Designing a minibinder against a Planctomycetota cyclase

The binder covers a patch of the cyclase made of a leucine-rich helical stretch, an arginine beside it, and neighbouring loops containing glycine, proline and serine. All structures and binding effects here come from computation, and none has been observed experimentally.

Target sequence: MAVFETETVLHCSPEAAFEFLARPENWNRVTDPSVGVELVDAPERLSEGARLRLHVSGFGPSQELVHEILAFEPPYRFVECQVNGPFSSWVHEHRFEANGDGTVRLIDRVEFEPPRGLLGLLLTEDRIRRTLESSFSYRERELRRFLEPGTESPAGA

Starting binder, a helical protein of 92 residues: SDDRDEAIRKFIEAILYLLENDIDDEDEIFEVLRERLPDGNDDLKQLAKFVAQLIRTGGADLYEKLEELRENSDDPADTLEELREFVEEKRR

The two are predicted to dock like this:
């Protein structure tokens, strides 16, 4: 089992960051287009037990994934896992921890196992890590653009 | 290893067979993979989904690439890496 973990510090409240990511339509706004996340079926707002059907193309030809929300604890934490998809396992924890200076730490922890067999030769742990590194770097920049004061749209607040 | 190398070679041959017979249905692809691949640790339903998408997006260029890889590769692991690179280029 492999683990990828990263931290993003945002100049906003935990509630603002949490509610932004609790709306699946916003995932597309912060995902590098070259990775290609398309929501096929998802609720407007996440809740425990919610299911999401996605098409993802950052790992080769477009693949359909089904994920489920295992825990949903506003504004502190939510956890999603693969129910159907190419990985042997995939669990992504989102934690939102307030700092004492008006910022929030968003901690993303992905525990995963690559596909078994032949797919695992195409989708290796190293490739998954590099894609995650690139994707979360892009996500950090876009989250700042949407969530930090004085950057972009007042209507997005 | 020889077992991994054999599995890779049979995988490439199975995809060529599918292309030669115009098979792109996931259930049919699953059965071809089940019959042709050696016993192993594959999730054949996920592998069939991957192959179906590969065939749908690769077209005639895919067939030519796979024939090239089969004829010119002494190292099956390099064959899969070149296939992955081909897919990445087509996606862009």
């Amino acid at each position: 089992m492999a683990v990828f973990e990263t931290e993003t510090v945002l100049h906003c409240s935990p509630e603002a960051a949490f509610e932004f990511l609790a709306r699946p339509e916003n995932w597309n706004r912060v995902t590098d287009p070259s990775v290609g996340v398309e929501l096929v079926d998802a609720p407007e707002r996440l809740s425990e037990g919610a299911r999401l059907r996605l098409h993802v193309s950052g790992f080769g030809p477009s693949q359909e994934l089904v994920h489920e929300i295992l825990a949903f604890e506003p504004p502190y934490r939510f956890v999603e896992c693969q129910v159907n998809g190419p990985f042997s396992s995939w669990v992504h924890e989102h934690r939102f921890e307030a700092n004492g200076d008006g910022t929030v730490r968003l901690i993303d922890r992905v525990e995963f196992e690559p596909p078994r067999g032949l797919l695992g030769l195409l989708l290796t742990e190293d490739r998954i890590r590099r894609t995650l590194e690139s994707s979360f770097s892009y996500r950090e920049r876009e989250l700042r653009r949407f969530l930090e004061p004085g950057t972009e749209s007042p209507a997005g607040a | 290893s020889d077992d991994r190398d054999e599995a890779i070679r049979k995988f490439i041959e199975a995809i060529l067979y599918l292309l030669e017979n115009d098979i792109d249905d996931e259930d049919e692809i699953f059965e071809v993979l089940r019959e042709r691949l050696p016993d192993g640790n594959d999730d054949l339903k996920q592998l069939a989904k991957f192959v179906a998408q590969l065939i749908r997006t690769g077209g005639a260029d895919l067939y030519e690439k796979l024939e090239e890889l089969r004829e010119n590769s002494d190292d099956p692991a390099d064959t899969l890496e070149e296939l992955r690179e081909f897919v990445e280029e087509k996606r862009r």

Each trial mutates the template, meaning the best binder so far, and is judged against it. Mutations always refer to the binder.

1. F50H alters a helix 3 phenylalanine that rests against target P61, L119 and L122. Is the prediction a gain, a loss or no change? A large loss. The variant cannot be placed on the target with confidence, probably because a smaller, polar ring suits these nonpolar neighbours poorly.

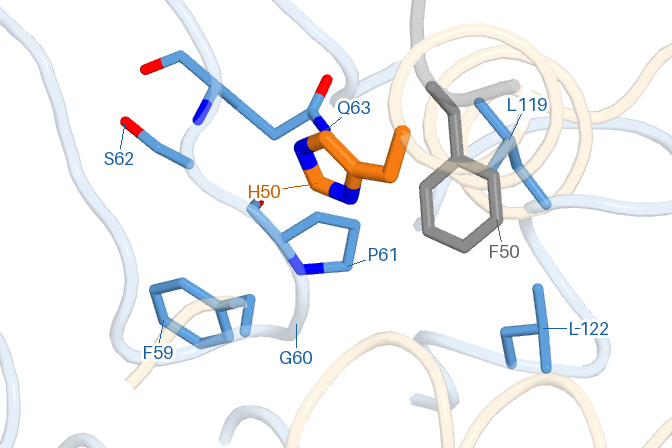
F50H overlaid on the template's pose near target P61, L119 and L122, with the old side chain gray, the new one orange and target residues blue. Each close-up shows one of several predicted models, with close polar atoms joined by dashes; the text counts only contacts that most of the models share.

2. I8F replaces a helix 1 isoleucine that touches target L121. Is the variant predicted to bind worse than the template? Yes, far worse. No reliable binding arrangement emerges. Both side chains are hydrophobic, so the ring's size or shape may be the difficulty.

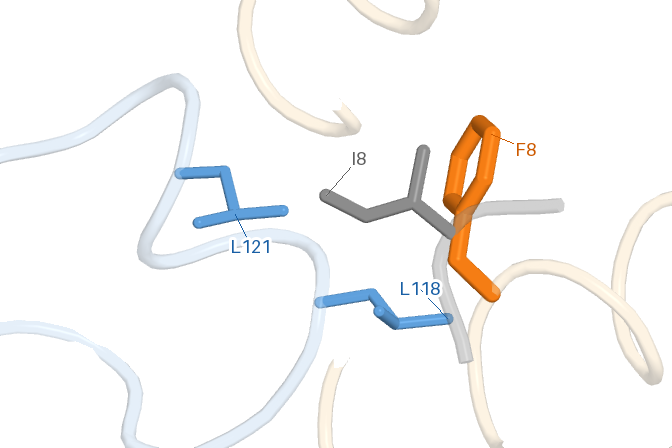
I8F beside target L118 and L121.

3. L47R and V87A change a helix 3 leucine lying against target L118 and L119, and a helix 5 valine against target G60 and P61. Is tighter binding expected? No, much weaker binding, with an uncertain pose. A charge among leucines and a shortened nonpolar contact could each contribute.

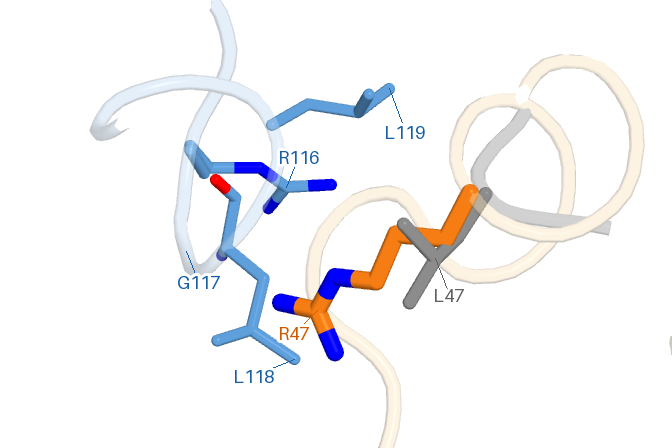
L47R overlaid on the template's pose near target L118 and L119.

4. R84M replaces a helix 5 arginine that contacts target L122 and R127, placing two positive charges close together. Would this mature affinity? Yes, predicted affinity improves. Methionine keeps both contacts, binder E81 gains a salt bridge to target R127, and binder F11 reaches target L122. The likely benefit is relief of repulsion while a long, flexible side chain stays in place. R84M joins the template.

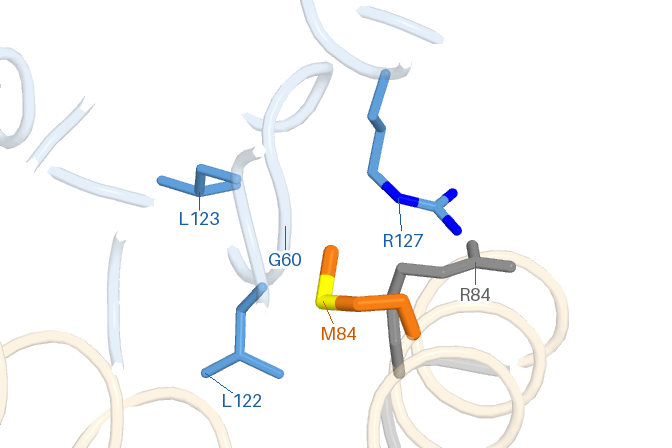
R84M with target L122 and R127.

5. L54Q changes a helix 3 leucine that only grazes target P61, while M84L changes the methionine against target L122 and R127. What is the net effect on predicted binding? A large loss. Q54 has no steady target contact, and L84 keeps both partners. The binder shifts, and its F11 and D42 lose target L118, although its D43 gains a hydrogen bond there. Either mutation could be responsible.

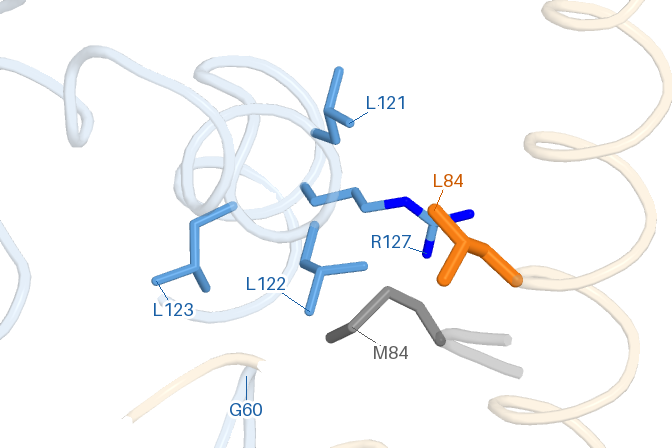
M84L with target L122 and R127.

6. A7F enlarges a helix 1 alanine that scarcely reaches target L118, and L37A trims a loop leucine resting on that same residue. Should this count as a gain of binding? No, predicted binding falls sharply. F7 meets target L118 and L121, but A37 nearly loses touch. The pose moves, separating binder I8 and F11 from those leucines, so the new contacts seem to displace established ones.

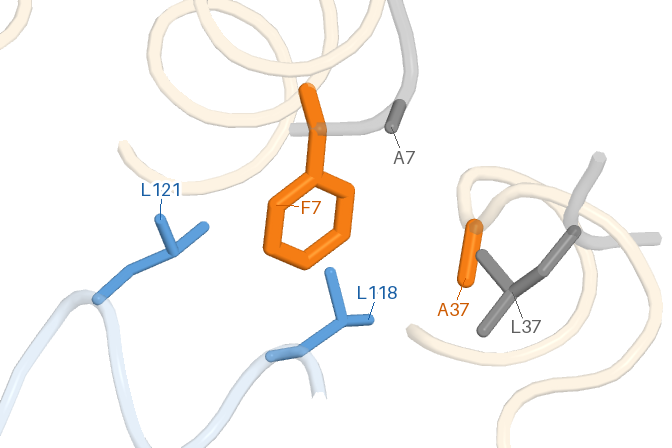
A7F and L37A around target L118 and L121.

7. F11Y adds a hydroxyl to the helix 1 ring against target L118 and L122, and V87A shortens the valine against target G60 and P61. Does the model give a gain, a loss or no change? A large loss, with no trustworthy pose. Burying a hydroxyl may be costly, but the smaller side chain at 87 could also matter.

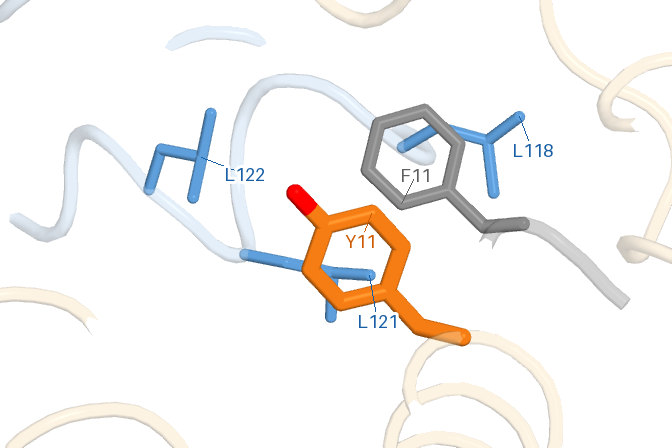
F11Y near target L118, L121 and L122.

8. Q46Y replaces a helix 3 glutamine that hydrogen-bonds to target N84 and the backbone of target G85. Is modelled binding worse than the template's? Yes, it is worse. Tyrosine keeps both bonds and adds contact with target Q63 and P86. However, binder F50 and V87 lose target P61, suggesting that the ring is accommodated at the expense of packing elsewhere.

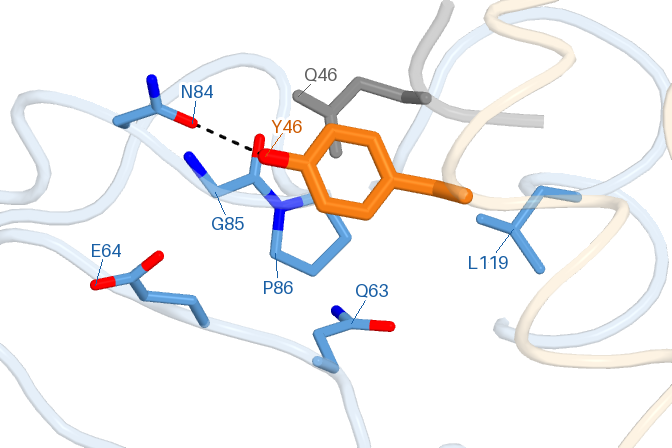
Q46Y with target Q63, N84, G85 and P86.

9. E85D shortens a helix 5 glutamate with no steady target contact. R91K, in the same helix, replaces an arginine that hydrogen-bonds to the backbone of target S34 and S57. Is the variant predicted to bind more tightly? Yes, it is. D85 forms a salt bridge with target R127, while K91 bonds to the backbone of target S57 and G60. The extra charge pair and the rearranged bonds are both plausible causes, and their effects cannot be separated. Both mutations enter the template.

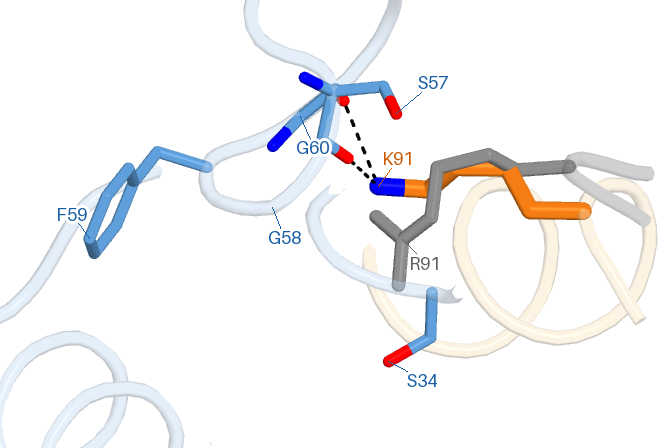
R91K near target S34, S57 and G60.

10. Q46N shortens the glutamine bonded to target N84 and G85, and L47R replaces the leucine against target L118 and L119. Would the pair mature affinity? No, expected affinity erodes badly, and the pose is unresolved. L47R also features in trial 3, which casts suspicion on the charge, though asparagine may simply fall short of its partners.

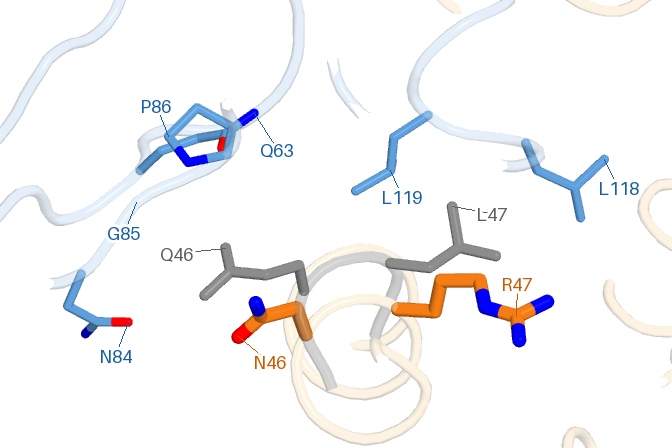
Q46N and L47R near target N84, G85, L118 and L119.

11. Q46R changes the same glutamine, while F50T removes the ring that now touches target P61, L119, L122 and L123. What is the net computed effect? A large loss of binding. R46 hydrogen-bonds to target Q63, N84 and the E64 backbone, and T50 also bonds to target Q63. Yet T50 reaches neither target L122 nor L123, and the added polar contacts may not repay that lost packing.

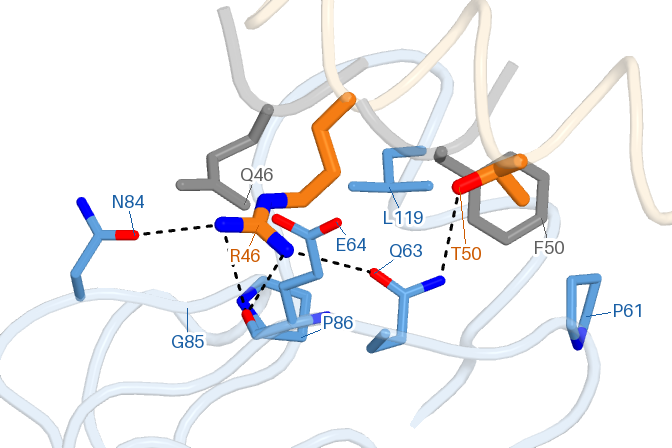
Q46R and F50T with target P61, Q63, E64, N84 and L119.

12. L47F puts a ring in place of the leucine against target L118 and L119. Is this a gain-of-binding variant in the model? No, it loses heavily. F47 keeps both partners and adds target L122, but the binder shifts and its F11 and D42 let go of target L118. The extra bulk probably disturbs the fit around that leucine.

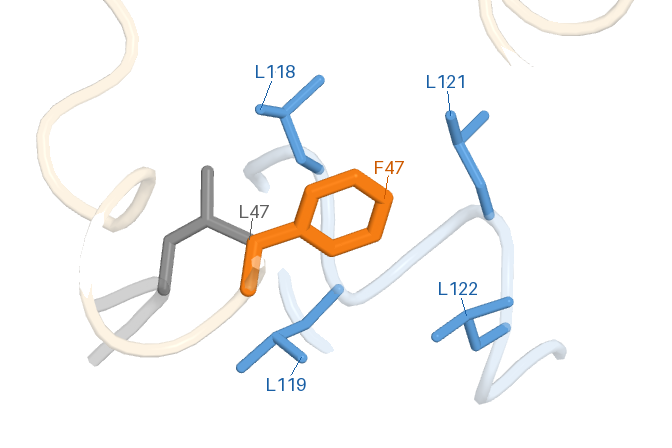
L47F among target L118, L119 and L122.

13. Q46Y returns, now on the template carrying D85 and K91, where the glutamine still bonds to target N84 and G85. Should we expect a gain, a loss or no change? A large loss. Tyrosine again touches target Q63 and P86, but this time the bond to target N84 disappears, and binder V87 loses target G60. Glutamine appears to fit with less disturbance.

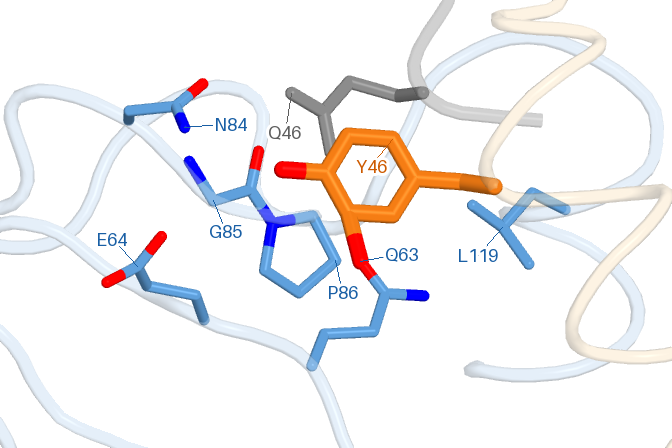
Q46Y with target Q63, N84, G85 and P86.

14. V87Y replaces the valine against target G60 and P61, and E88F replaces a helix 5 glutamate salt-bridged to target R127. Is the variant worse at binding? Yes, far worse by prediction. Y87 retains only target G60, and F88 touches target R127 without pairing with its charge. Binder Q46 and K91 each lose a hydrogen bond too, so the rings may disrupt more than their own sites.

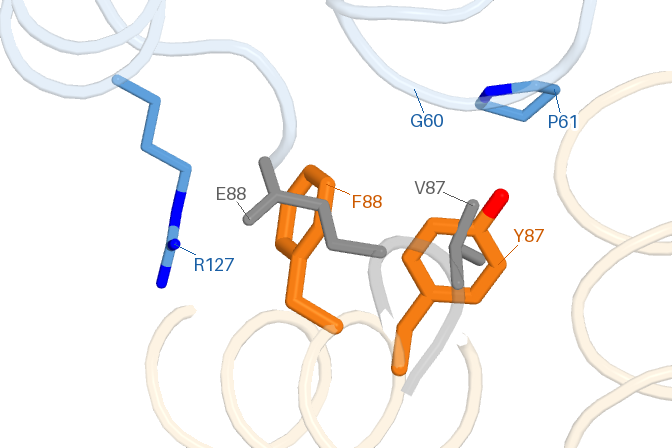
V87Y and E88F near target G60, P61 and R127.

15. K49A trims a helix 3 lysine that brushes target Q63, and E81V replaces a helix 5 glutamate now salt-bridged to target R127 and R130. Is modelled binding tighter? No, it is weaker. A49 makes no lasting target contact, and V81 offers only a backbone hydrogen bond to target R127. The missing salt bridges are the likelier cause, though neither mutation is tried alone.

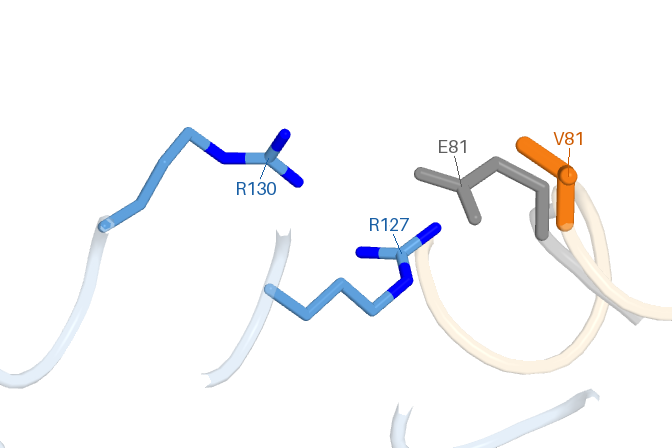
E81V with target R127 and R130.

16. L37F enlarges the loop leucine on target L118, while M84V shortens the methionine against target L122 and R127. Would these mutations mature affinity? No, computed affinity drops steeply. F37 still touches target L118, but V84 misses target L122. The pose changes, costing binder R4, F11 and D42 contacts with target leucines. Crowding at 37, insufficient reach at 84, or both could explain this.

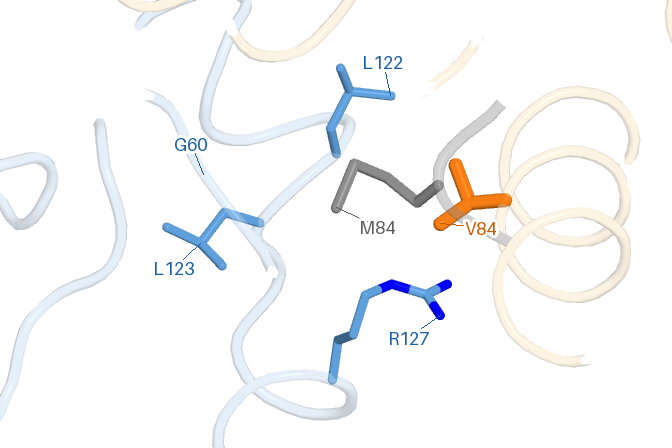
M84V near target L122 and R127.

17. F11R replaces the phenylalanine against target L118 and L122. What net effect is predicted? A large loss of binding, and the binder finds no dependable placement. Arginine probably pays heavily for bringing a charge into this nonpolar cluster.

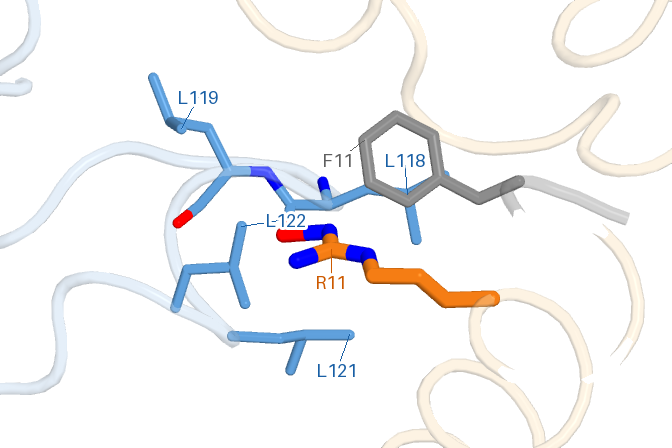
F11R near target L118 and L122.

18. L80M changes a helix 5 leucine that lies against target L121 and L122. Does the variant gain binding? No, the predicted effect is about neutral. Methionine keeps both partners and adds target L118, while binder L83 reaches target L122. A flexible chain of similar size seems tolerated, but the extra contacts bring no clear benefit, and the template keeps L80.

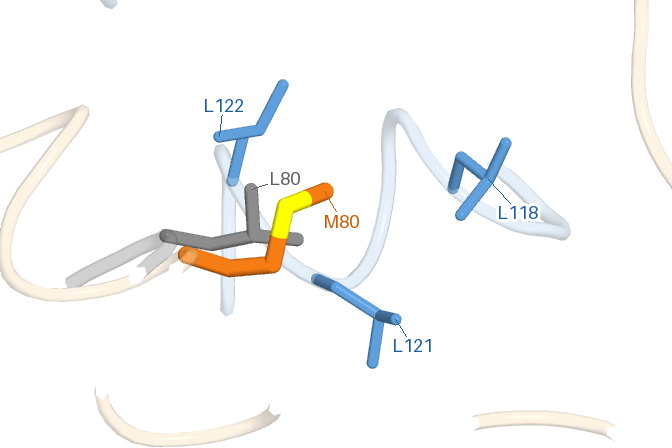
L80M with target L118, L121 and L122.

The best design overall is the trial 9 variant, carrying R84M, E85D and R91K. It is predicted to bind far better than the starting binder, and its interface is modelled with confidence.

Final binder: SDDRDEAIRKFIEAILYLLENDIDDEDEIFEVLRERLPDGNDDLKQLAKFVAQLIRTGGADLYEKLEELRENSDDPADTLEELMDFVEEKKR

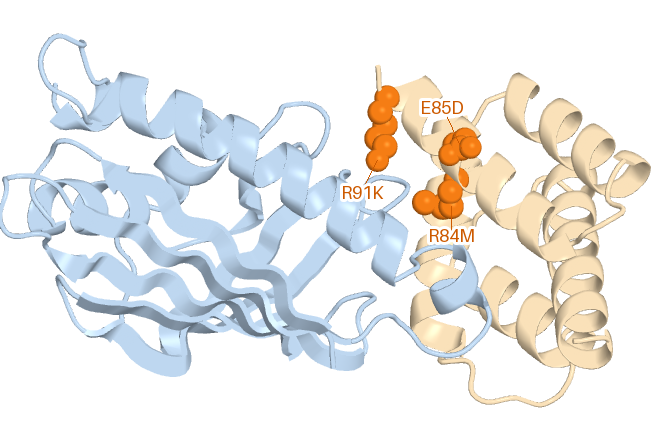
The final complex, with the target pale blue, the binder pale orange, and the R84M, E85D and R91K side chains as orange spheres.

For this target, the predictions favor a closely fitted nonpolar surface around its L118, L119, L121 and L122. The binder supplies I8, F11, L37, L47, F50 and leucine or methionine at 80, while its D42 hydrogen-bonds to the target L118 backbone. Polar or charged replacements at 11, 47 and 50 appear only in variants with much weaker predicted binding, and larger rings at 8 and 47 are also disfavored.

Near target R127 and R130, the predictions favor acidic binder residues at 81, 85 and 88, with methionine instead of a competing positive charge at 84. Leucine and valine at 84 fare badly, though each comes with a second mutation. Along the target's loops, the preferred set is binder Q46 for hydrogen bonds to target N84 and G85, compact V87 against target G60 and P61, and K91 for backbone bonds to target S57 and G60. Avoid bulk that adds local contacts while moving the binder out of its fit around target L118 or P61.